# Shaping a nanobody for an archaeal peptidyl-tRNA hydrolase

A lone histidine supplies the only aromatic ring at this site on archaeal peptidyl-tRNA hydrolase, a surface that otherwise mixes greasy side chains, acidic groups and exposed backbone. Every structure and binding effect described here is computed, not measured.

Target sequence: MQQETEKSYKQCIVIRADLKLTKGKAAVQAAHASILSYELAPIEDRERWKQQGQKKVVLKVYSLEELKKLRDAAEKLGLPCAIVEDAGLTEVPPGTVTALGIGPASAEEIDKVTGHLKLL

Starting nanobody: QVQLQESGGGLVQAGGSLRLSCTTSGFTSRTKVMSWFRQAPGEEREFVGAIRLARGVTDYADSVKGRFTISRDNAKNTFYLQMNSLKTEDTAVYYCAALSLVSSGNWGLEDYWGQGTQVTVSS

Predicted structure:
């Protein structure tokens, strides 16, 4: 029996808008980020997130420095997170950091890191 | 290079306890999770439990919750699996593994595995 709780679960994906990726390439980076951060999450959090519908929010930043600050903040809170580095995009050099995945985790904790960011 | 070595396996009677050790080297800031897995003969490798290295958050498979505990000793670069109330179905080769983000422009996680240690629980 699942006890209803206040916690909602989500995953946030942060894209570097300054790279001006095409829609398809940005979608692929988001997919990479989603899987990477999911694999780092505790199993209970993954299952609750899936049960709630796998809410994902895609947000943007405009620099590598901003993205790294978010990664560092998520790590300090113990949130699962992962940087995506491009290996095959033709419009950016190999090794370019393109995205950051955070979660799945409680929305309340994720909002402490990303609540000020705008949607992509 | 990330390396892991398990130790502490052996023969133990049902209801007993055993502590496994995983000695590690080469962990970096990209190494995020240390896990224990087990494999009985003829079966697929099964998740046992994990610890997230940033804050020490643990999670466990349902079959071992309440009986097994993961801990770490940073000074000795060693993780432990404390196994209590052992059952014959816990008989398996136990592996520790580490999960790291890849740094070379790949969109992946890289896993590193120990050689395994045998745990045999007799009735």
């Amino acid at each position: 029996m699942q006890q209803e709780t206040e916690k909602s679960y989500k995953q946030c994906i942060v894209i570097r808008a300054d790279l001006k990726l095409t829609k398809g390439k940005a979608a692929v980076q988001a997919a990479h980020a989603s899987i990477l951060s999911y694999e780092l999450a505790p199993i209970e959090d993954r299952e609750r997130w899936k049960q709630q519908g796998q809410k994902k929010v895609v947000l943007k930043v405009y620099s590598l420095e901003e993205l790294k600050k978010l990664r560092d903040a998520a790590e300090k809170l113990g949130l699962p997170c992962a940087i995506v580095e491009d290996a095959g995009l033709t419009e950016v050099p190999p090794g370019t950091v393109t995205a950051l995945g955070i979660g799945p985790a409680s929305a309340e904790e994720i909002d402490k890191v990303t609540g000020h960011l705008k949607l992509l | 290079q990330v390396q892991l070595q398990e130790s502490g396996g052996g023969l133990v009677q049902a209801g007993g306890s055993l502590r496994l050790s995983c000695t590690t080297s080469g962990f970096t800031s990209r190494t995020k999770v240390m896990s224990w897995f087990r494999q009985a003969p003829g079966e697929e490798r099964e998740f046992v439990g994990a610890i997230r290295l940033a804050r020490g958050v643990t999670d466990y498979a349902d079959s071992v919750k309440g009986r097994f505990t993961i801990s770490r000793d940073n000074a000795k670069n060693t993780f432990y699996l404390q196994m209590n109330s052992l059952k014959t179905e816990d008989t398996a080769v136990y592996y520790c593994a580490a999960l790291s983000l890849v740094s070379s422009g790949n969109w992946g996680l890289e896993d590193y595995w120990g050689q395994g240690t045998q745990v045999t629980v007799s009735s």

The nanobody, our binder, approaches through three loops, CDR1, CDR2 and CDR3. Residues are numbered sequentially along each chain, not by an antibody scheme. All swaps are in the binder, and each mutant is compared with the template, the best design so far.

## V33I + R52Y

Binder Val33 rests on target Leu40, while Arg52 hydrogen-bonds to the target backbone at Leu40 and Ala41, touches Pro42 and lies near Arg46. What comes of trading them for isoleucine and tyrosine?

The pair is predicted to boost binding and becomes the template. Ile33 still meets target Leu40, and Tyr52 lies against Leu40, Ala41 and Pro42. Relief from repulsion between the arginines may outweigh the lost hydrogen bonds, though neither swap is tested alone.

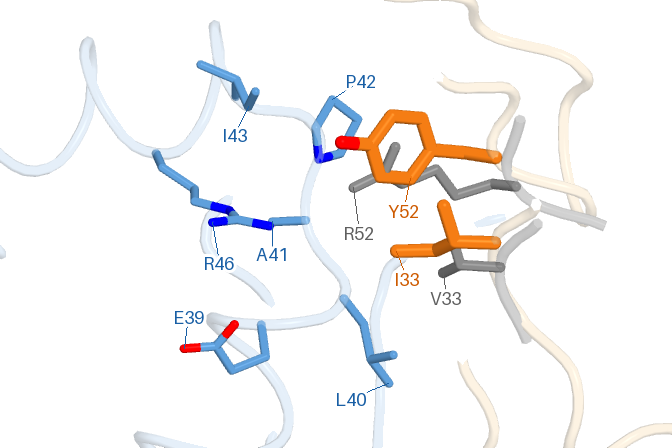
R52Y and V33I beside target Leu40, Pro42 and Arg46, with old side chains gray, new ones orange and target residues blue. The close-ups each come from a single predicted structure, whose polar contacts are dashed; some don't hold up in repeat predictions, and the text doesn't count them.

## D59E + L99R + G105N + W107Y

Binder Asp59 bonds to the backbone of target Ile43, and Leu99 grazes target Glu39 and Leu40. Gly105 bonds through its backbone to target Glu85, and Trp107 leans on target His32 and Leu36. How does changing all four play out?

Predicted binding gets a boost, and all four enter the template. Glu59 bonds to the backbone of both target Ile43 and Glu44, while Arg99 forms a salt bridge and a backbone bond with target Glu39. Asn105 has no stable partner, and Tyr107 sits against target Glu85. The added polar links plausibly help, but the credit is shared.

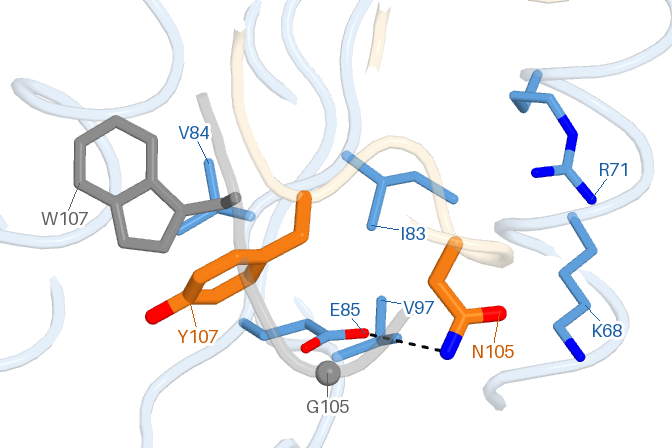
W107Y and G105N near target Val84 and Glu85, with the old binder overlaid on the new pose.

## S104R + G108F

In CDR3, Ser104 has no lasting contact and Gly108 only brushes target Leu36. Is there a use for larger side chains here?

This mutant is predicted to diminish binding. Neither new residue settles on the target, although binder Ser103 gains a hydrogen bond to target Glu85 and Tyr107 reaches target Ile83. The contacts do not explain the decline.

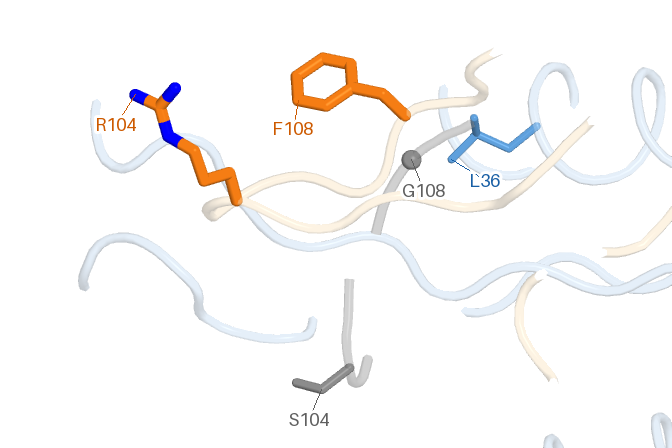
G108F and S104R with target Leu36.

## E59D + N106S + Y107W + G108A

Binder Glu59 holds the target backbone at Ile43 and Glu44, Asn106 is unengaged, Tyr107 touches target Glu85, and Gly108 skims target Leu36. What if the acid shortens while CDR3 changes?

The swaps diminish predicted binding. Ser106 gains a backbone bond to target Glu85, Trp107 meets target His32, and Ala108 adds little. Asp59 loses the bond to target Glu44, suggesting that glutamate's extra carbon provides useful reach.

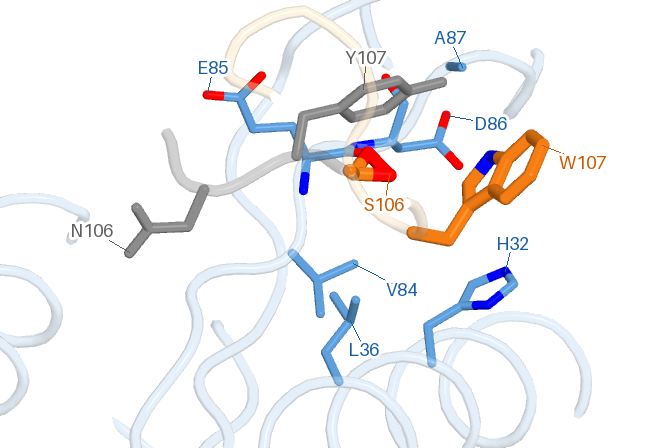
Y107W and N106S near target His32 and Glu85, with the old binder overlaid on the new pose.

## E59V + S104M

Besides its hydrogen bonds, binder Glu59 presses against target Pro42 and Ile43, while Ser104 remains free. Can two hydrophobic residues take their places?

Binding is predicted to diminish sharply, and no reliable bound arrangement emerges. Valine's side chain cannot hydrogen-bond to the target backbone, a plausible cause, though methionine may contribute.

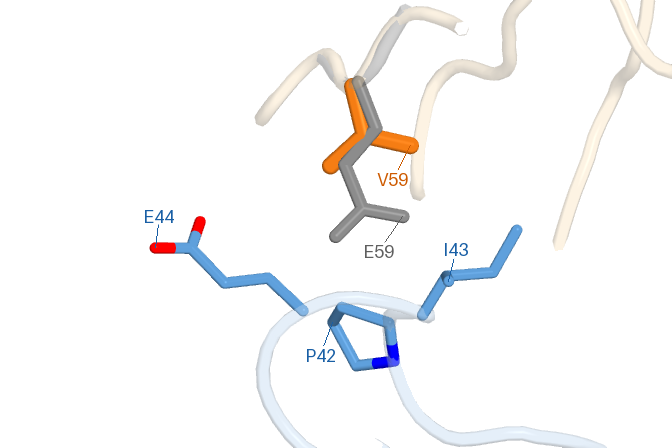
E59V placed on the template's pose beside target Pro42, Ile43 and Glu44.

## E59V + Y107N

What if valine again replaces the backbone-bonding Glu59, while binder Tyr107, which lies against target Glu85, shrinks to asparagine?

Again, predicted binding is greatly diminished, with the placement too uncertain to read contacts. Suspicion of the shared valine grows, but losing the aromatic ring could also be costly.

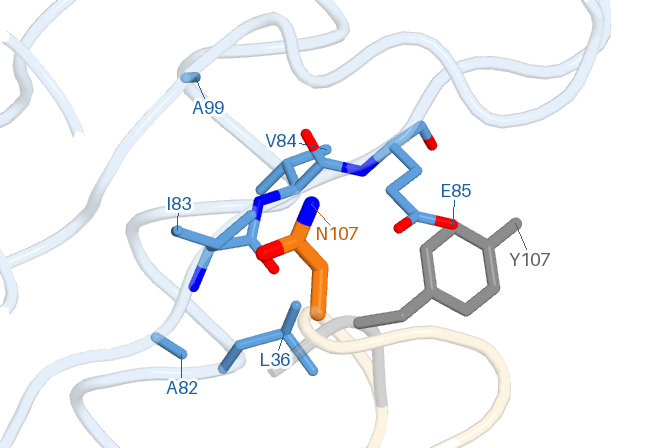
Y107N placed on the template's pose near target Ile83, Val84 and Glu85.

## L101I + L109T

Binder Leu101 touches target Leu40 and Ala82, and Leu109 covers target Leu36, Glu39 and Leu40. How do an isomer and a small polar residue compare?

Together they are predicted to diminish binding. Ile101 meets target Leu36 and Leu40, while Thr109 hydrogen-bonds to target Glu39 but leaves both leucines. Salt bridges from binder Arg55 to target Glu109 and from Arg99 to target Glu39 disappear. The new bonds apparently do not repay these losses.

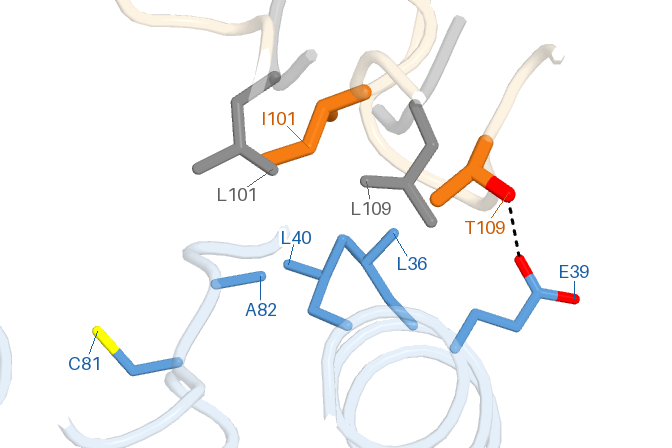
L109T and L101I among target Leu36, Glu39, Leu40 and Ala82.

## N105W + N106Q

Neither binder Asn105 nor Asn106 holds the target steadily. Does more reach make a difference?

Modelled binding is diminished. Trp105 merely grazes target Glu85, Gln106 grazes target Ala87, and Arg99 loses its backbone bond to target Glu39. The extra bulk seems to buy little packing.

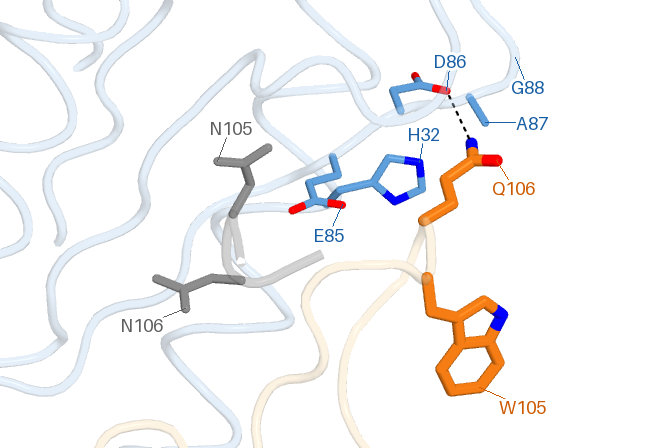
N105W and N106Q near target Glu85 and Ala87, with the old binder overlaid on the new pose.

## V102P + G108F

Binder Val102 has no regular partner, and Gly108 is at the edge of target Leu36. What do proline and phenylalanine do to this loop?

They are predicted to boost binding, and both join the template. Pro102 stays off the target and Phe108 hardly reaches it, but their neighbors rearrange. Asn105 now touches target Ala87, and Tyr107 leaves target Glu85 to lie among His32, Val84, Asp86 and Ala87. Arg99 gives up its salt bridge, and Leu101 its contact with target Leu40.

Adding proline and removing glycine both restrict a backbone, so the gain may come from loop shape. G108F fares poorly alongside S104R, so it cannot simply be credited alone.

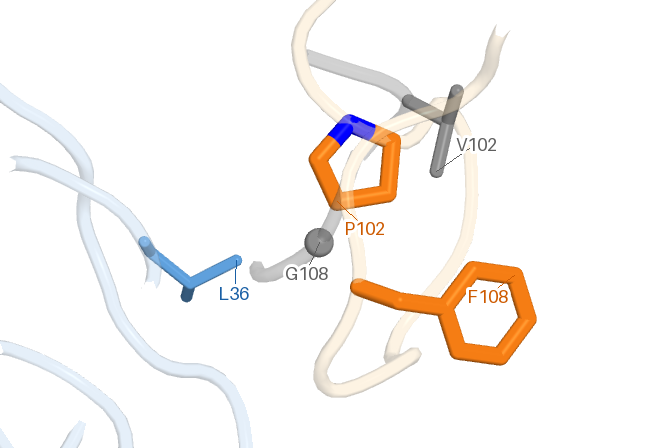
G108F and V102P with target Leu36, the old binder overlaid on the new pose.

## K32I + R55T

Binder Lys32 touches target Leu40 and pairs with Glu75. Arg55 pairs with target Glu109, bonds to the Leu77 backbone and rests on Gly78. What happens when both become neutral?

Predicted binding diminishes steeply, leaving no trustworthy pose. Neither replacement can form a salt bridge, which suggests that one or both charges help position the nanobody.

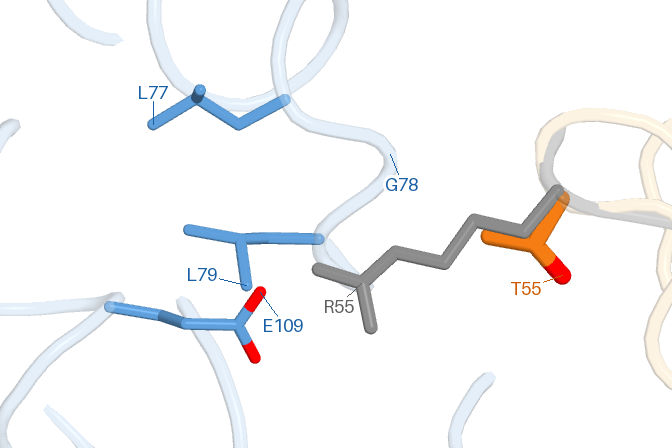
R55T placed on the template's pose near target Leu77, Gly78 and Glu109.

## R99K + L101M + N105Y + L109F

Binder Arg99 bonds to the backbone of target Glu39, Leu101 meets target Ala82, Asn105 lines target Glu85 to Ala87, and Leu109 covers target Leu36, Glu39 and Leu40. How do these mostly conservative swaps fare?

They are predicted to diminish binding greatly. Lys99 forms a salt bridge with target Glu39, and Met101 and Phe109 keep the old partners. Tyr105 touches target Ala87 and Pro94 but lacks asparagine's bond to the Asp86 backbone. Binder Lys32 and Arg55 also lose their salt bridges, so the cost may be spread across the interface.

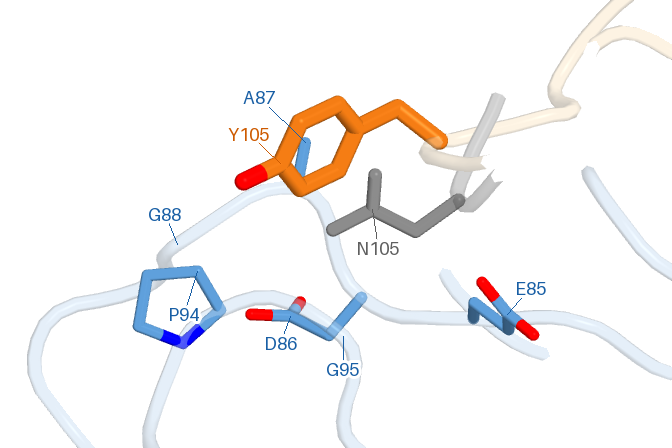
N105Y beside target Asp86, Ala87 and Pro94.

## V57A + R99L + N105W + F108G

Binder Val57 and Phe108 contribute little direct contact, whereas Arg99 and Asn105 bond to the target backbone at Glu39 and Asp86. What follows when all four change?

The result is a large predicted loss of binding. Ala57 and Gly108 remain peripheral, Leu99 only skims target Glu39 and Leu40, and Trp105 spreads over target Glu85, Ala87 and Gly95. Both backbone bonds are gone, and glycine may also loosen the loop.

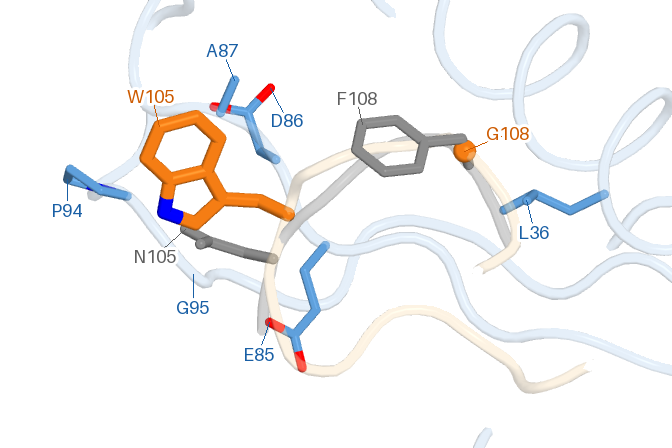
N105W and F108G with target Leu36, Glu85, Ala87 and Gly95.

## E59D + P102V + N105G + Y107W

Binder Glu59 bonds to target Ile43 and Glu44, Asn105 to target Asp86, and Tyr107 to target Asp86 and Ala87, while Pro102 stands clear. What if all four revert to their starting residues?

Reversion is predicted to diminish binding severely. Asp59 loses the bond to target Glu44, Gly105 scarcely makes contact, and Trp107 moves to target Ile83 and Glu85. Lost hydrogen bonds and a more flexible CDR3 may both contribute.

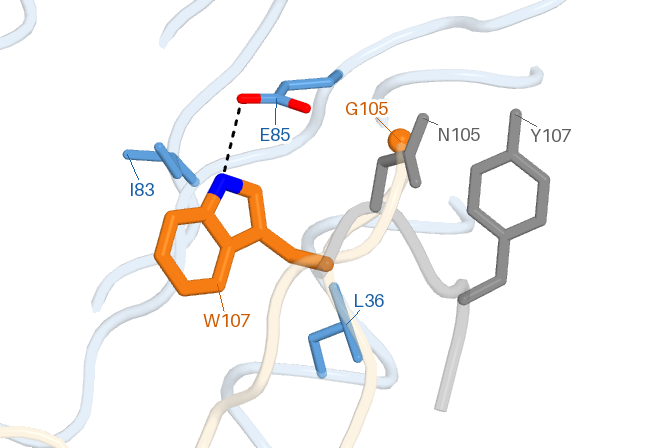
Y107W and N105G near target Ile83 and Glu85, with the old binder overlaid on the new pose.

## R55Y + E59R

Binder Arg55 pairs with target Glu109, while Glu59 makes its backbone bonds close to the like charge of target Glu44. What does an aromatic ring at 55 plus a charge reversal at 59 bring?

Computed binding diminishes markedly, and the nanobody shifts. Tyr55 lands on target Asp72, Glu75 and Lys76, and Arg59 bonds to the backbone of target Gly78 instead of pairing with Glu44. Glutamate's backbone bonds may matter more than the nearby repulsion.

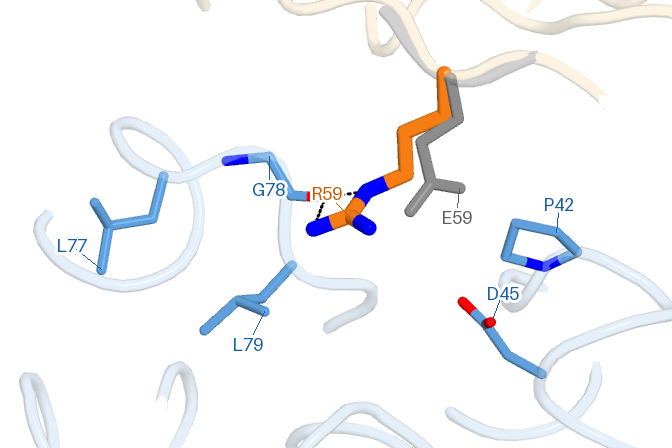
E59R with target Pro42 and Gly78, the old binder overlaid on the new pose.

## E59D + Y107W

Binder Glu59 grips the target backbone at Ile43 and Glu44, and Tyr107 hydrogen-bonds to target Asp86 and Ala87. What if only these two revert?

This is predicted to diminish binding. Asp59 bonds only to target Ile43, while Trp107 touches target His32, Asp86 and Ala87 but trades tyrosine's bonds for one to the Glu85 backbone. The loss is milder than with P102V + N105G included, implying that Pro102, Asn105 or both help.

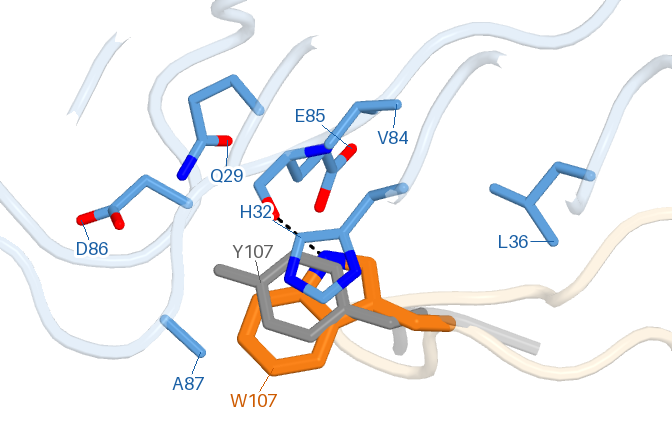
Y107W among target His32, Glu85, Asp86 and Ala87.

## Y52L + R55Y

Binder Tyr52 lies on target Ala41 and Pro42, and Arg55 links target Leu77, Gly78 and Glu109. Can leucine and tyrosine fill these roles?

Predicted binding is strongly diminished, and the pose moves. Leu52 meets target Gly78, Tyr55 meets target Glu75 and Lys76, and target Ile43 loses both its packing with binder Phe47 and its bond to Glu59. Both R55Y mutants shift, hinting that Arg55 holds the orientation.

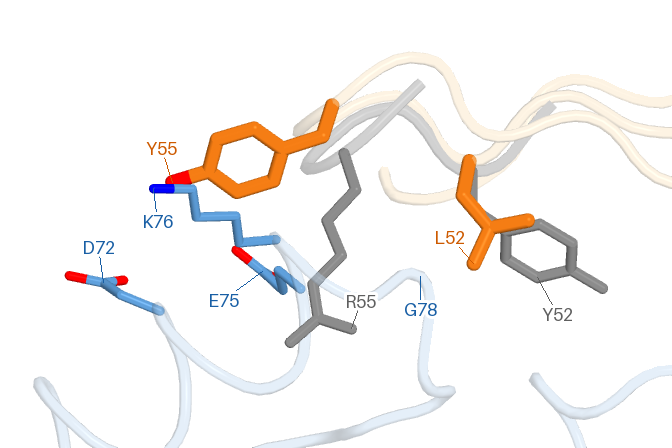
R55Y and Y52L near target Glu75, Lys76 and Gly78, with the old binder overlaid on the new pose.

## N105V + Y107A

Binder Asn105 and Tyr107 both bond to the target loop around Asp86, and the tyrosine also reaches target His32 and Val84. Will small nonpolar side chains serve?

The pair is predicted to diminish binding heavily. Val105 touches target Ala87 and Gly95, but Ala107 finds no lasting partner. Losing the ring and the hydrogen bonds together probably explains it.

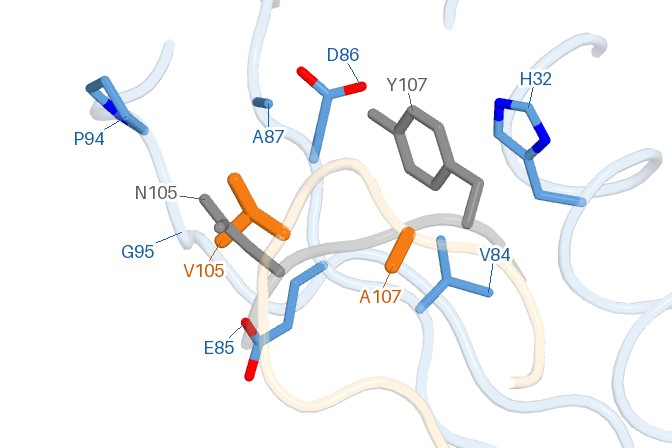
N105V and Y107A near target His32, Asp86, Ala87 and Gly95.

## E59V + L109R

Binder Glu59 bonds to target Ile43 and Glu44, and Leu109 sits against target Leu36, Leu40 and the acidic Glu39. How does an arginine near that acid combine with valine at 59?

Expected binding diminishes drastically, with no dependable pose. Every mutant carrying E59V ends this way, so the arginine's own effect cannot be separated out.

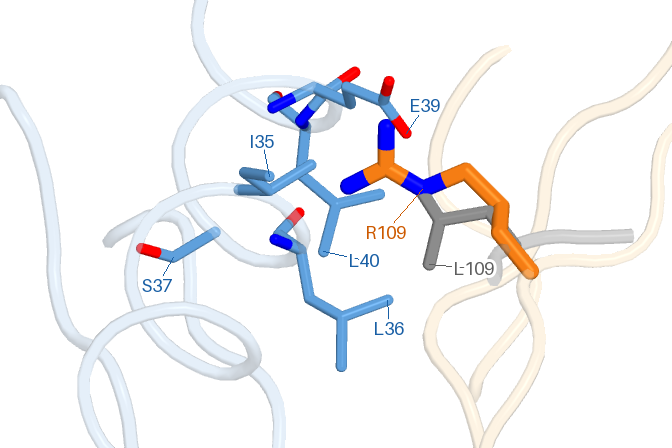
L109R placed on the template's pose beside target Leu36, Glu39 and Leu40.

## What this target asks of a binder

The best design overall is the template reached with V102P + G108F. It carries V33I + R52Y + D59E + L99R + V102P + G105N + W107Y + G108F, which together are predicted to boost binding greatly over the start, with a confidently modelled interface.

Final nanobody: QVQLQESGGGLVQAGGSLRLSCTTSGFTSRTKIMSWFRQAPGEEREFVGAIYLARGVTEYADSVKGRFTISRDNAKNTFYLQMNSLKTEDTAVYYCAARSLPSSNNYFLEDYWGQGTQVTVSS

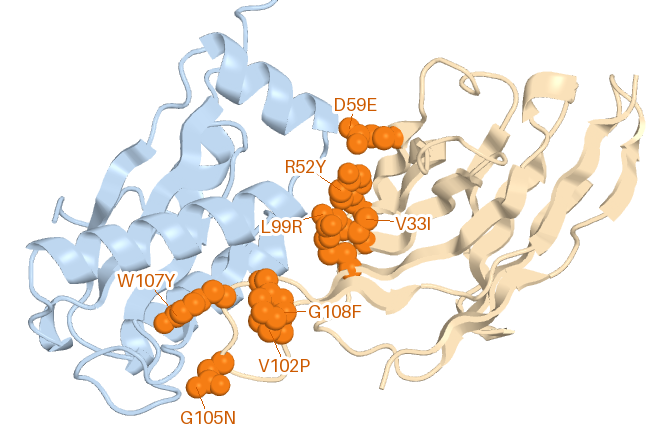
The final complex, with the target pale blue, the binder pale orange and side chains that differ from the start as orange spheres.

Because the swaps come in groups, preferences at single positions are inferences. Along the target stretch from Leu36 to Glu44, the predictions favor hydrophobic or aromatic packing from binder Ile33, Phe47, Tyr52 and Leu109, with Leu101 on nearby target Ala82. They also favor long polar side chains that reach the target backbone, namely glutamate at 59 and arginine at 99. Positive residues at binder positions 32 and 55 suit target Glu75 and Glu109.

Around target His32 and the Asp86 loop, the favored pair is binder Asn105 and Tyr107, a compact amide and a ring that both packs and hydrogen-bonds, perhaps positioned by Pro102 and Phe108. The predictions argue against shortening Glu59 or making it hydrophobic, neutralizing Lys32 and Arg55, putting bulky aromatics at 105, and removing the ring at 107.